# Side-chain swaps at an antibody interface with an ArsR-type protein

The surface this antibody Fv covers on its target, an HTH arsR-type domain-containing protein, runs from a group of helices and a connecting loop to a pair of strands and the turn between them. The light chain lies mainly over one helix and the loop, while the heavy chain meets the next helix, the strands and the turn.

Target sequence: MNDHKSFQTCVKIYKALGEPTRLRIVQLLGRHGELSCMELLERLQLSAGSTVSHHLRLLLDCDLLALRKEGTYHYYSLQEQMLRQYAPAIAPDHGETEPTGG

Starting Fv: VH: QVQLVQSGAEVKKPGASVKVSCKAFGYISTKDSIHWVRQAPGQGLEWVGWIDPDDGETNYAQKFQGRVTMTRDTSISTAYMELSRLRSDDTAVYYCARLGMFIDVLDIWGQGTMVTVSS VL: DIQMTQSPSSVSASVGDRVTIACRASESIRYALNWYQQRPGKAPQLLIYAARWLHSGVPSRFSGSGSGTDFTLTINSLQPEDFATYYCQQNLRSPITFGGGTKLEIK

This is the structural model for those sequences.
Amino acid sequence: MNDHKSFQTCVKIYKALGEPTRLRIVQLLGRHGELSCMELLERLQLSAGSTVSHHLRLLLDCDLLALRKEGTYHYYSLQEQMLRQYAPAIAPDHGETEPTGG
Amino acid sequence: QVQLVQSGAEVKKPGASVKVSCKAFGYISTKDSIHWVRQAPGQGLEWVGWIDPDDGETNYAQKFQGRVTMTRDTSISTAYMELSRLRSDDTAVYYCARLGMFIDVLDIWGQGTMVTVSS
Amino acid sequence: DIQMTQSPSSVSASVGDRVTIACRASESIRYALNWYQQRPGKAPQLLIYAARWLHSGVPSRFSGSGSGTDFTLTINSLQPEDFATYYCQQNLRSPITFGGGTKLEIK
Repeated sequence: MNDHKSFQTCVKIYKALGEPTRLRIVQLLGRHGELSCMELLERLQLSAGSTVSHHLRLLLDCDLLALRKEGTYHYYSLQEQMLRQYAPAIAPDHGETEPTGG
Repeated sequence: QVQLVQSGAEVKKPGASVKVSCKAFGYISTKDSIHWVRQAPGQGLEWVGWIDPDDGETNYAQKFQGRVTMTRDTSISTAYMELSRLRSDDTAVYYCARLGMFIDVLDIWGQGTMVTVSS
Repeated sequence: DIQMTQSPSSVSASVGDRVTIACRASESIRYALNWYQQRPGKAPQLLIYAARWLHSGVPSRFSGSGSGTDFTLTINSLQPEDFATYYCQQNLRSPITFGGGTKLEIK
């Protein structure tokens, strides 16, 4: 970390990723590309849906998610460069096929 | 605490226009669209359209195209719905409601504005 | 447009009864179904969203179920304040459309 702003960004990102539901949201978005909040609720199978808004806010605030508006509806996608920079182990291409011919 | 407060009841003659206001108090995100829904006496809920306070984008139900205009004044956190060429079957309570950006549901409703159209 | 059909249009019931209200969409809306309660002379209030999630402050005697085209609102052990009109609403895409309403009256 070469400046205070970079360090604070890193702290925010680790805090955001250190929670099981938020990590699962990141995984779902990496797999499906783009989902609405309703689609995330459906896939997460949570017992209480009000917490998804809180989780999305935290992920947006640290720039791990991008937001696209279509009419009155909101869709979320992963900012993959941020993940590769700060948490490469969970970035979407972590599942690359191992080369054959070993 | 978020609250939507609407302007008072209106009585209009056929052919006139009415403009209803919807003022937001408390925290409202500029990403939260404002929807308008009306209810004629003894009838169900009918969607009129929405406005996005952030950029002013609007979308109207086909039935109201050409007669409804939705606007906003972000400096006073107020959305407006104007309905022109009024007819007696426009008599209804007109509600504004917030569609919260994260879940996209109408979770906060104004108290309603009765608009009566009679000769 | 996605059409929403509610049944029955009205129900008479007593305090303590269990009531079930149905809502059908003209095409699949997956889980994008909301329920609203409207007491006489009042604005509608959000009750359930995404088919089954209770809005904040809604008593646990309310429950929602269903997906695709067929949805159900259930009220267990009716209380006096539950006598109201109930509306379903699809939230998949514009135009937003509501069911015709179900009026729950005291017997």

All structures and effects described here are computed predictions, untested by experiment. Binder residues carry H: for the heavy chain or L: for the light chain, and target residues have no prefix. Numbering is sequential along each chain and follows no antibody scheme. Each step makes one swap in the running best and is compared with it.

## The heavy chain at the target's turn

Step 1 is the H:S33→K variant, in CDR-H1. The predicted verdict is a greatly impaired binder. The serine hydrogen-bonds to T72 in the turn, whereas the lysine variant cannot be placed reliably on the target. A long, charged side chain probably fits poorly where a small hydroxyl sits close to its partner. The starting design remains the running best.

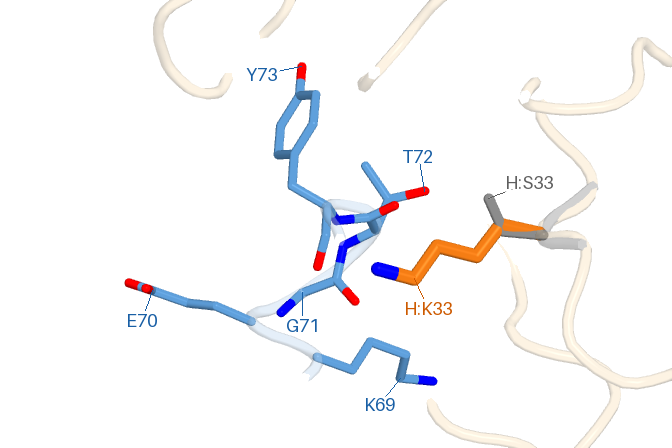
H:S33→K laid onto the earlier design's pose near K69, G71 and T72, with the old side chain gray, the new one orange and target residues blue. Throughout, dashed lines are the polar contacts of just the one model drawn; the description keeps to bonds found in a majority of the models.

In step 2, H:D52→P in CDR-H2 is expected to weaken the complex severely. The aspartate forms a salt bridge with K69, and with proline no dependable binding arrangement emerges. Proline both removes the charge and constrains the backbone, so either could be responsible. The aspartate stays.

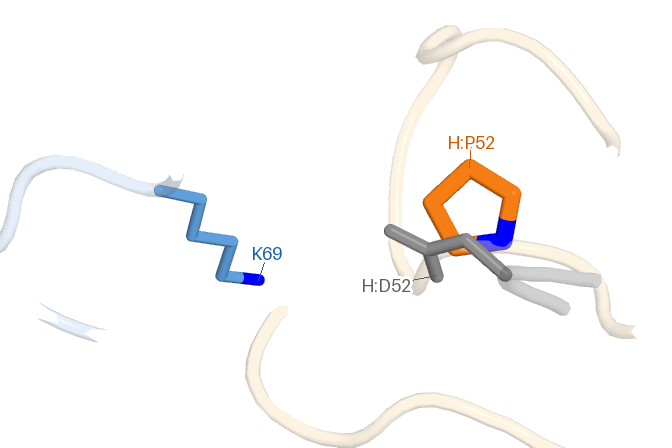
H:D52→P beside target K69.

## The CDR3 loops

Step 3 brings H:G100→Y, and predicted affinity improves. The glycine in CDR-H3 has no consistent contact with the target, while tyrosine rests against S53 on a helix. Nearby, H:F102 exchanges its packing against Y76 for a backbone hydrogen bond to that residue. The ring plausibly helps by covering surface that glycine cannot reach. H:Y100 is carried forward.

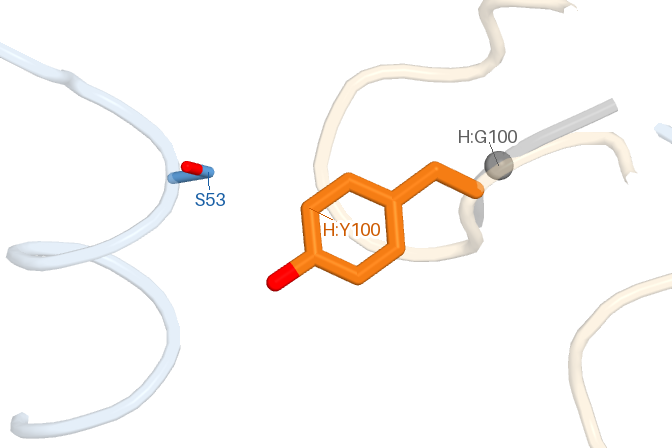
H:G100→Y beside target S53.

For step 4, the L:R93→E variant in CDR-L3, the computed verdict is an improved binder. Both arginine and glutamate only graze Y73, so direct contacts do not explain the gain. Reversing the charge may act through longer-range electrostatics, but that is conjecture. L:E93 joins the running best.

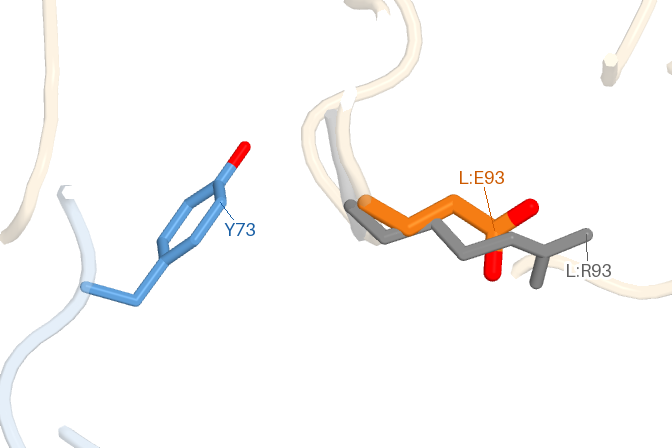
L:R93→E beside target Y73.

## Around T72 and H74

In step 5, H:S33→L is expected to weaken the complex greatly. Leucine lies against K69 and T72 but cannot make the serine's hydrogen bond, and H:H35 loses its packing against T72. Together with the lysine result, this suggests a site suited to a small polar residue, where added packing is a poor trade. The serine is retained.

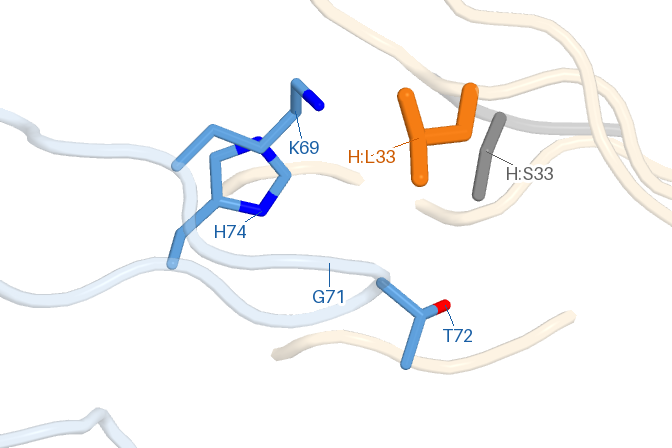
H:S33→L among target K69, G71, T72 and H74.

Step 6 makes H:D104→H in CDR-H3, and modelled affinity falls steeply. The aspartate sits against Y73 and H74 and hydrogen-bonds to both the backbone and the side chain of H74. The histidine variant has no trustworthy placement. A compact carboxylate can accept hydrogen bonds in a geometry that a bulkier imidazole probably cannot copy. The swap is dropped.

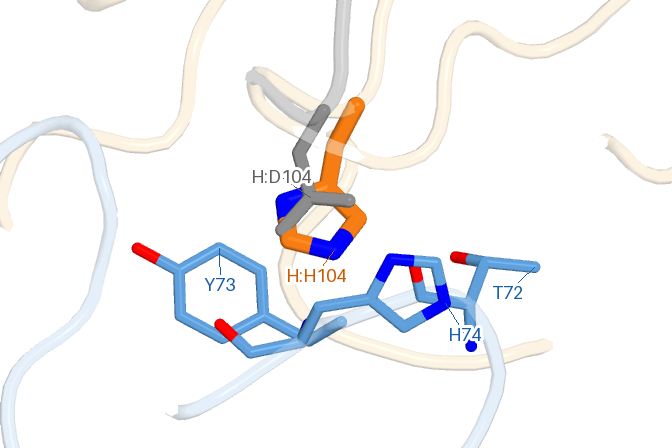
H:D104→H near target T72, Y73 and H74.

## Packing against L41 and T72

Step 7 is the L:Y49→H variant, predicted to be a much poorer binder. This framework tyrosine leans on L41, and with histidine the arrangement of the complex becomes uncertain. The smaller, more polar ring is presumably a worse partner for leucine, a reminder that framework residues can belong to an interface. The tyrosine stays.

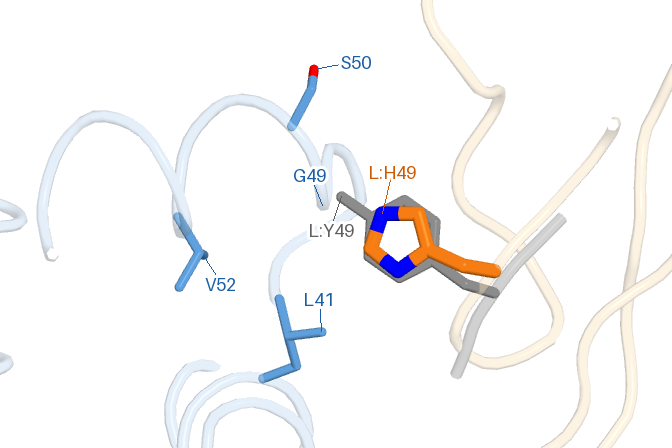
L:Y49→H near target L41, G49, S50 and V52.

In step 8, H:L99→S in CDR-H3 is expected to weaken the complex. Leucine presses against T72, which serine scarcely reaches. The backbone hydrogen bond to Y76 passes from H:F102 to H:M101, and L:E93 gains one to Y73 as L:N91 loses its packing there. The lost nonpolar contact seems to outweigh any compensation, and the running best is unchanged.

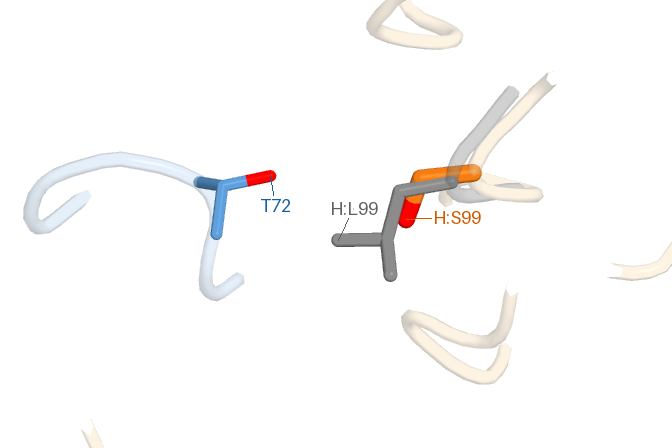
H:L99→S beside target T72.

## CDR-L2 and CDR-H3 along the loop and helices

Step 9 introduces L:W53→Y in CDR-L2, and predicted affinity rises greatly. Tryptophan covers L41, L46 and S47. Tyrosine keeps that packing, extends it to A48 and hydrogen-bonds to the backbone of L46. Its neighbour L:L54 also gains a backbone-to-backbone hydrogen bond with A48. The slimmer ring may let the binder and target loops settle closer together. L:Y53 is carried forward.

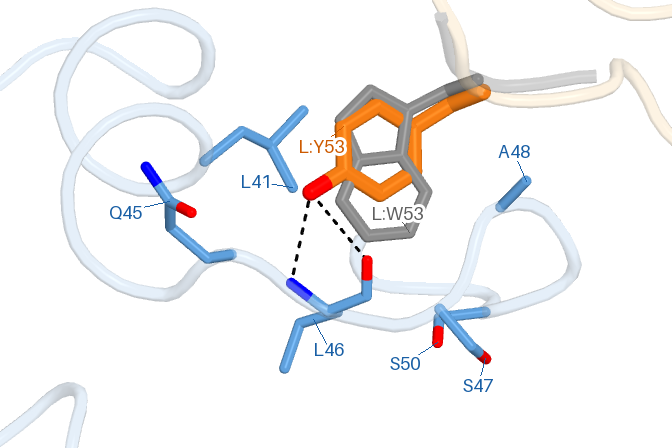
L:W53→Y with target L41 and loop residues including L46, S47 and A48.

For step 10, the H:I103→L variant in CDR-H3, the modelled verdict is a roughly equivalent binder. Isoleucine touches C37 and S53, while leucine keeps only S53. Backbone hydrogen bonds reshuffle, with H:M101 leaving H74 and replacing H:F102 at Y76. L:A50 also gains contact with L41, and L:Y53 loses S47. These changes appear to balance, and the running best keeps isoleucine.

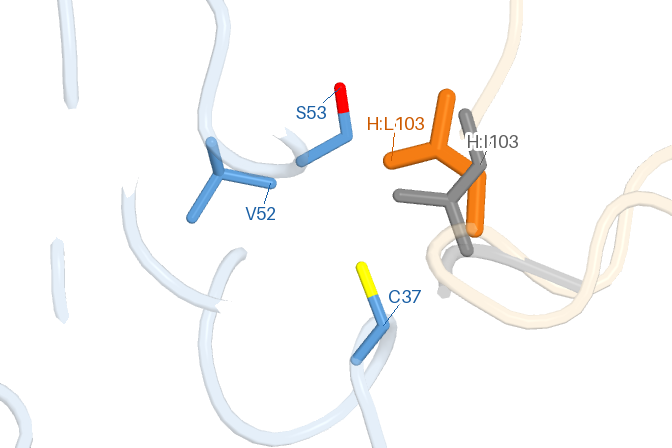
H:I103→L near target C37, V52 and S53.

In step 11, L:L54→P is expected to weaken the complex. The leucine's backbone hydrogen bond with A48 gives way to a glancing contact. L:R52 loses its hydrogen bond to the L46 backbone, and L:Y53 lifts off S47 and A48, although H:Y100 regains packing against S53. Proline has a rigid ring and no amide hydrogen, which likely disrupts the pairing of the loops. The leucine stays.

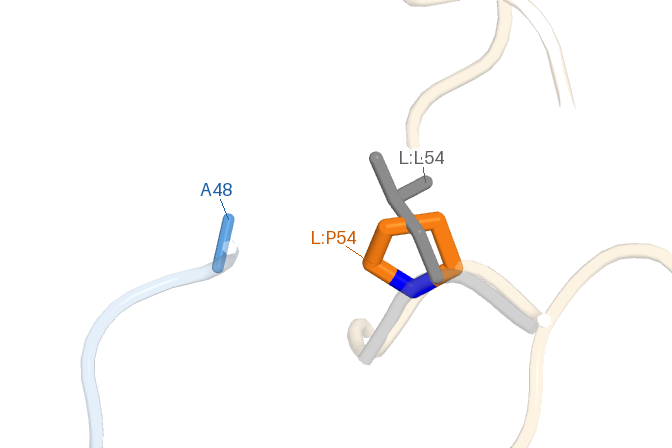
L:L54→P beside target A48.

Step 12 makes L:Y53→D, and computed affinity drops sharply. The tyrosine's broad packing and hydrogen bond are reduced to faint contact with L41 and S47. The flanking hydrogen bonds from L:R52 and L:L54 disappear too. Aspartate is probably too short and too costly to desolvate against a patch of leucines. The swap is not kept.

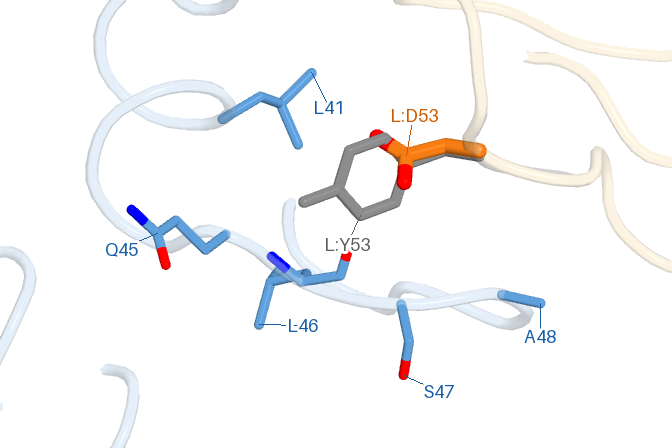
L:Y53→D near target L41, Q45, L46, S47 and A48.

Step 13 is the L:Y53→I variant, and the predicted verdict is an impaired binder. Isoleucine still meets L41 and L46 but gives up S47, A48 and the hydrogen bond to L46. L:L54 also loses its bond with A48, while H:D104 picks up packing against C37 and L:A50 against L41. The penalty is milder than with aspartate, suggesting that nonpolar bulk supplies part of what this site needs. Tyrosine remains.

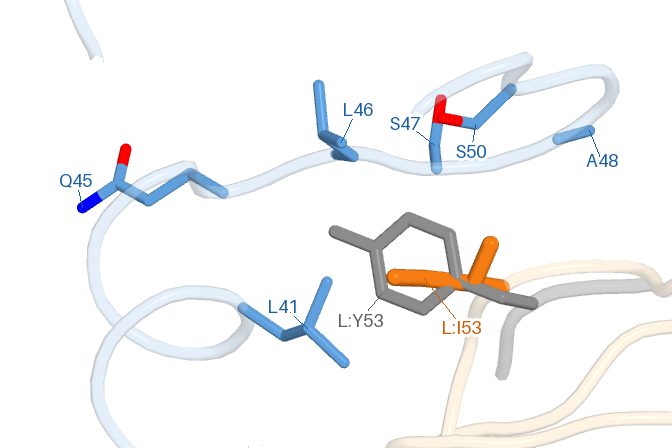
L:Y53→I near target L41, L46, S47 and A48.

## CDR-H3 between helix and strands

In step 14, H:F102→A is expected to weaken the complex drastically. Phenylalanine lies across S53, L56, R57 and L60, with its backbone hydrogen-bonded to Y76. The alanine variant yields no reliable model of the complex. Since alanine retains the backbone groups, the likely cause is the loss of the ring from this partly hydrophobic helix face. Phenylalanine is kept.

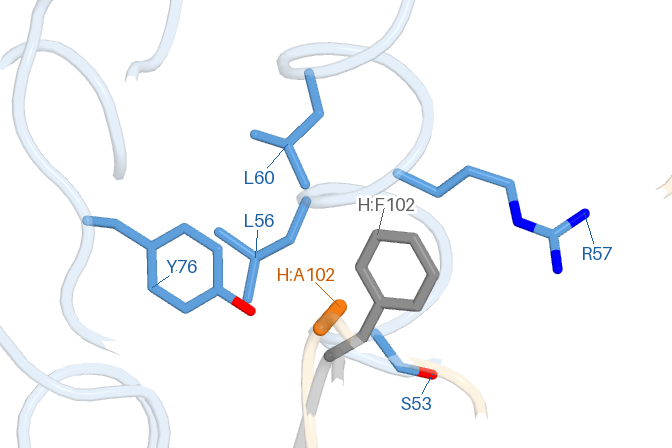
H:F102→A among target S53, L56, R57, L60 and Y76.

Step 15 brings H:M101→Q, and predicted affinity is about maintained. Like methionine, glutamine rests against H74 and hydrogen-bonds to it through the binder's backbone. H:F102 gains contact with L67 and loses S53 and L56. A similarly long side chain appears sufficient here, even a polar one. The running best keeps methionine.

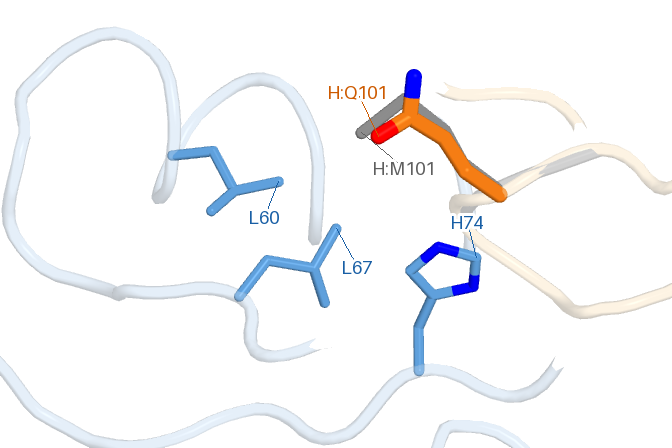
H:M101→Q near target L60, L67 and H74.

## The whole interface

The best design overall carries H:G100→Y, L:R93→E and L:W53→Y, and is predicted to bind far better than the start.

Final Fv: VH: QVQLVQSGAEVKKPGASVKVSCKAFGYISTKDSIHWVRQAPGQGLEWVGWIDPDDGETNYAQKFQGRVTMTRDTSISTAYMELSRLRSDDTAVYYCARLYMFIDVLDIWGQGTMVTVSS VL: DIQMTQSPSSVSASVGDRVTIACRASESIRYALNWYQQRPGKAPQLLIYAARYLHSGVPSRFSGSGSGTDFTLTINSLQPEDFATYYCQQNLESPITFGGGTKLEIK

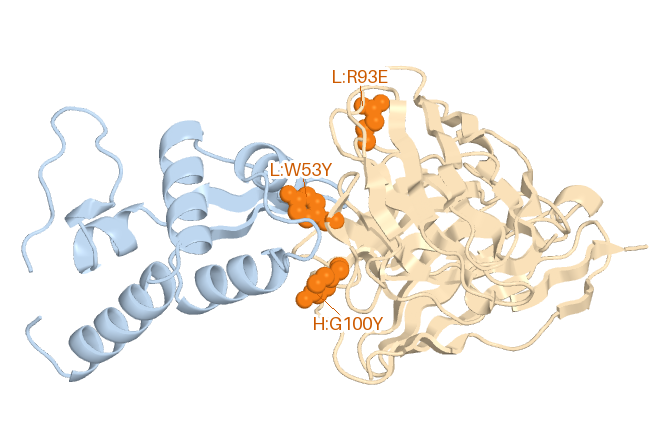
The final complex, with the target pale blue, the binder pale orange and the side chains from H:G100→Y, L:R93→E and L:W53→Y as orange spheres.

Along the strands and turn, the predictions favor closely fitted residues: a small hydroxyl at H:33 and leucine at H:99 for T72, aspartate at H:52 for K69, and aspartate at H:104 for H74. On the adjacent helix, they favor phenylalanine at H:102 and tyrosine at H:100, which hydrogen-bonds to R57 in the final model. H:101 and H:103 tolerate the similarly sized replacements tried.

On the light chain, they favor tyrosine at L:49 against L41, and tyrosine at L:53, where it combines packing with a hydrogen bond to the target's loop. L:54 is best left able to pair its backbone with A48. Glutamate is preferred to arginine at L:93, for reasons the contacts leave open.

The predictions argue against bulk at H:33, proline at H:52 or L:54, histidine at H:104 or L:49, and short side chains at H:99, H:102 or L:53.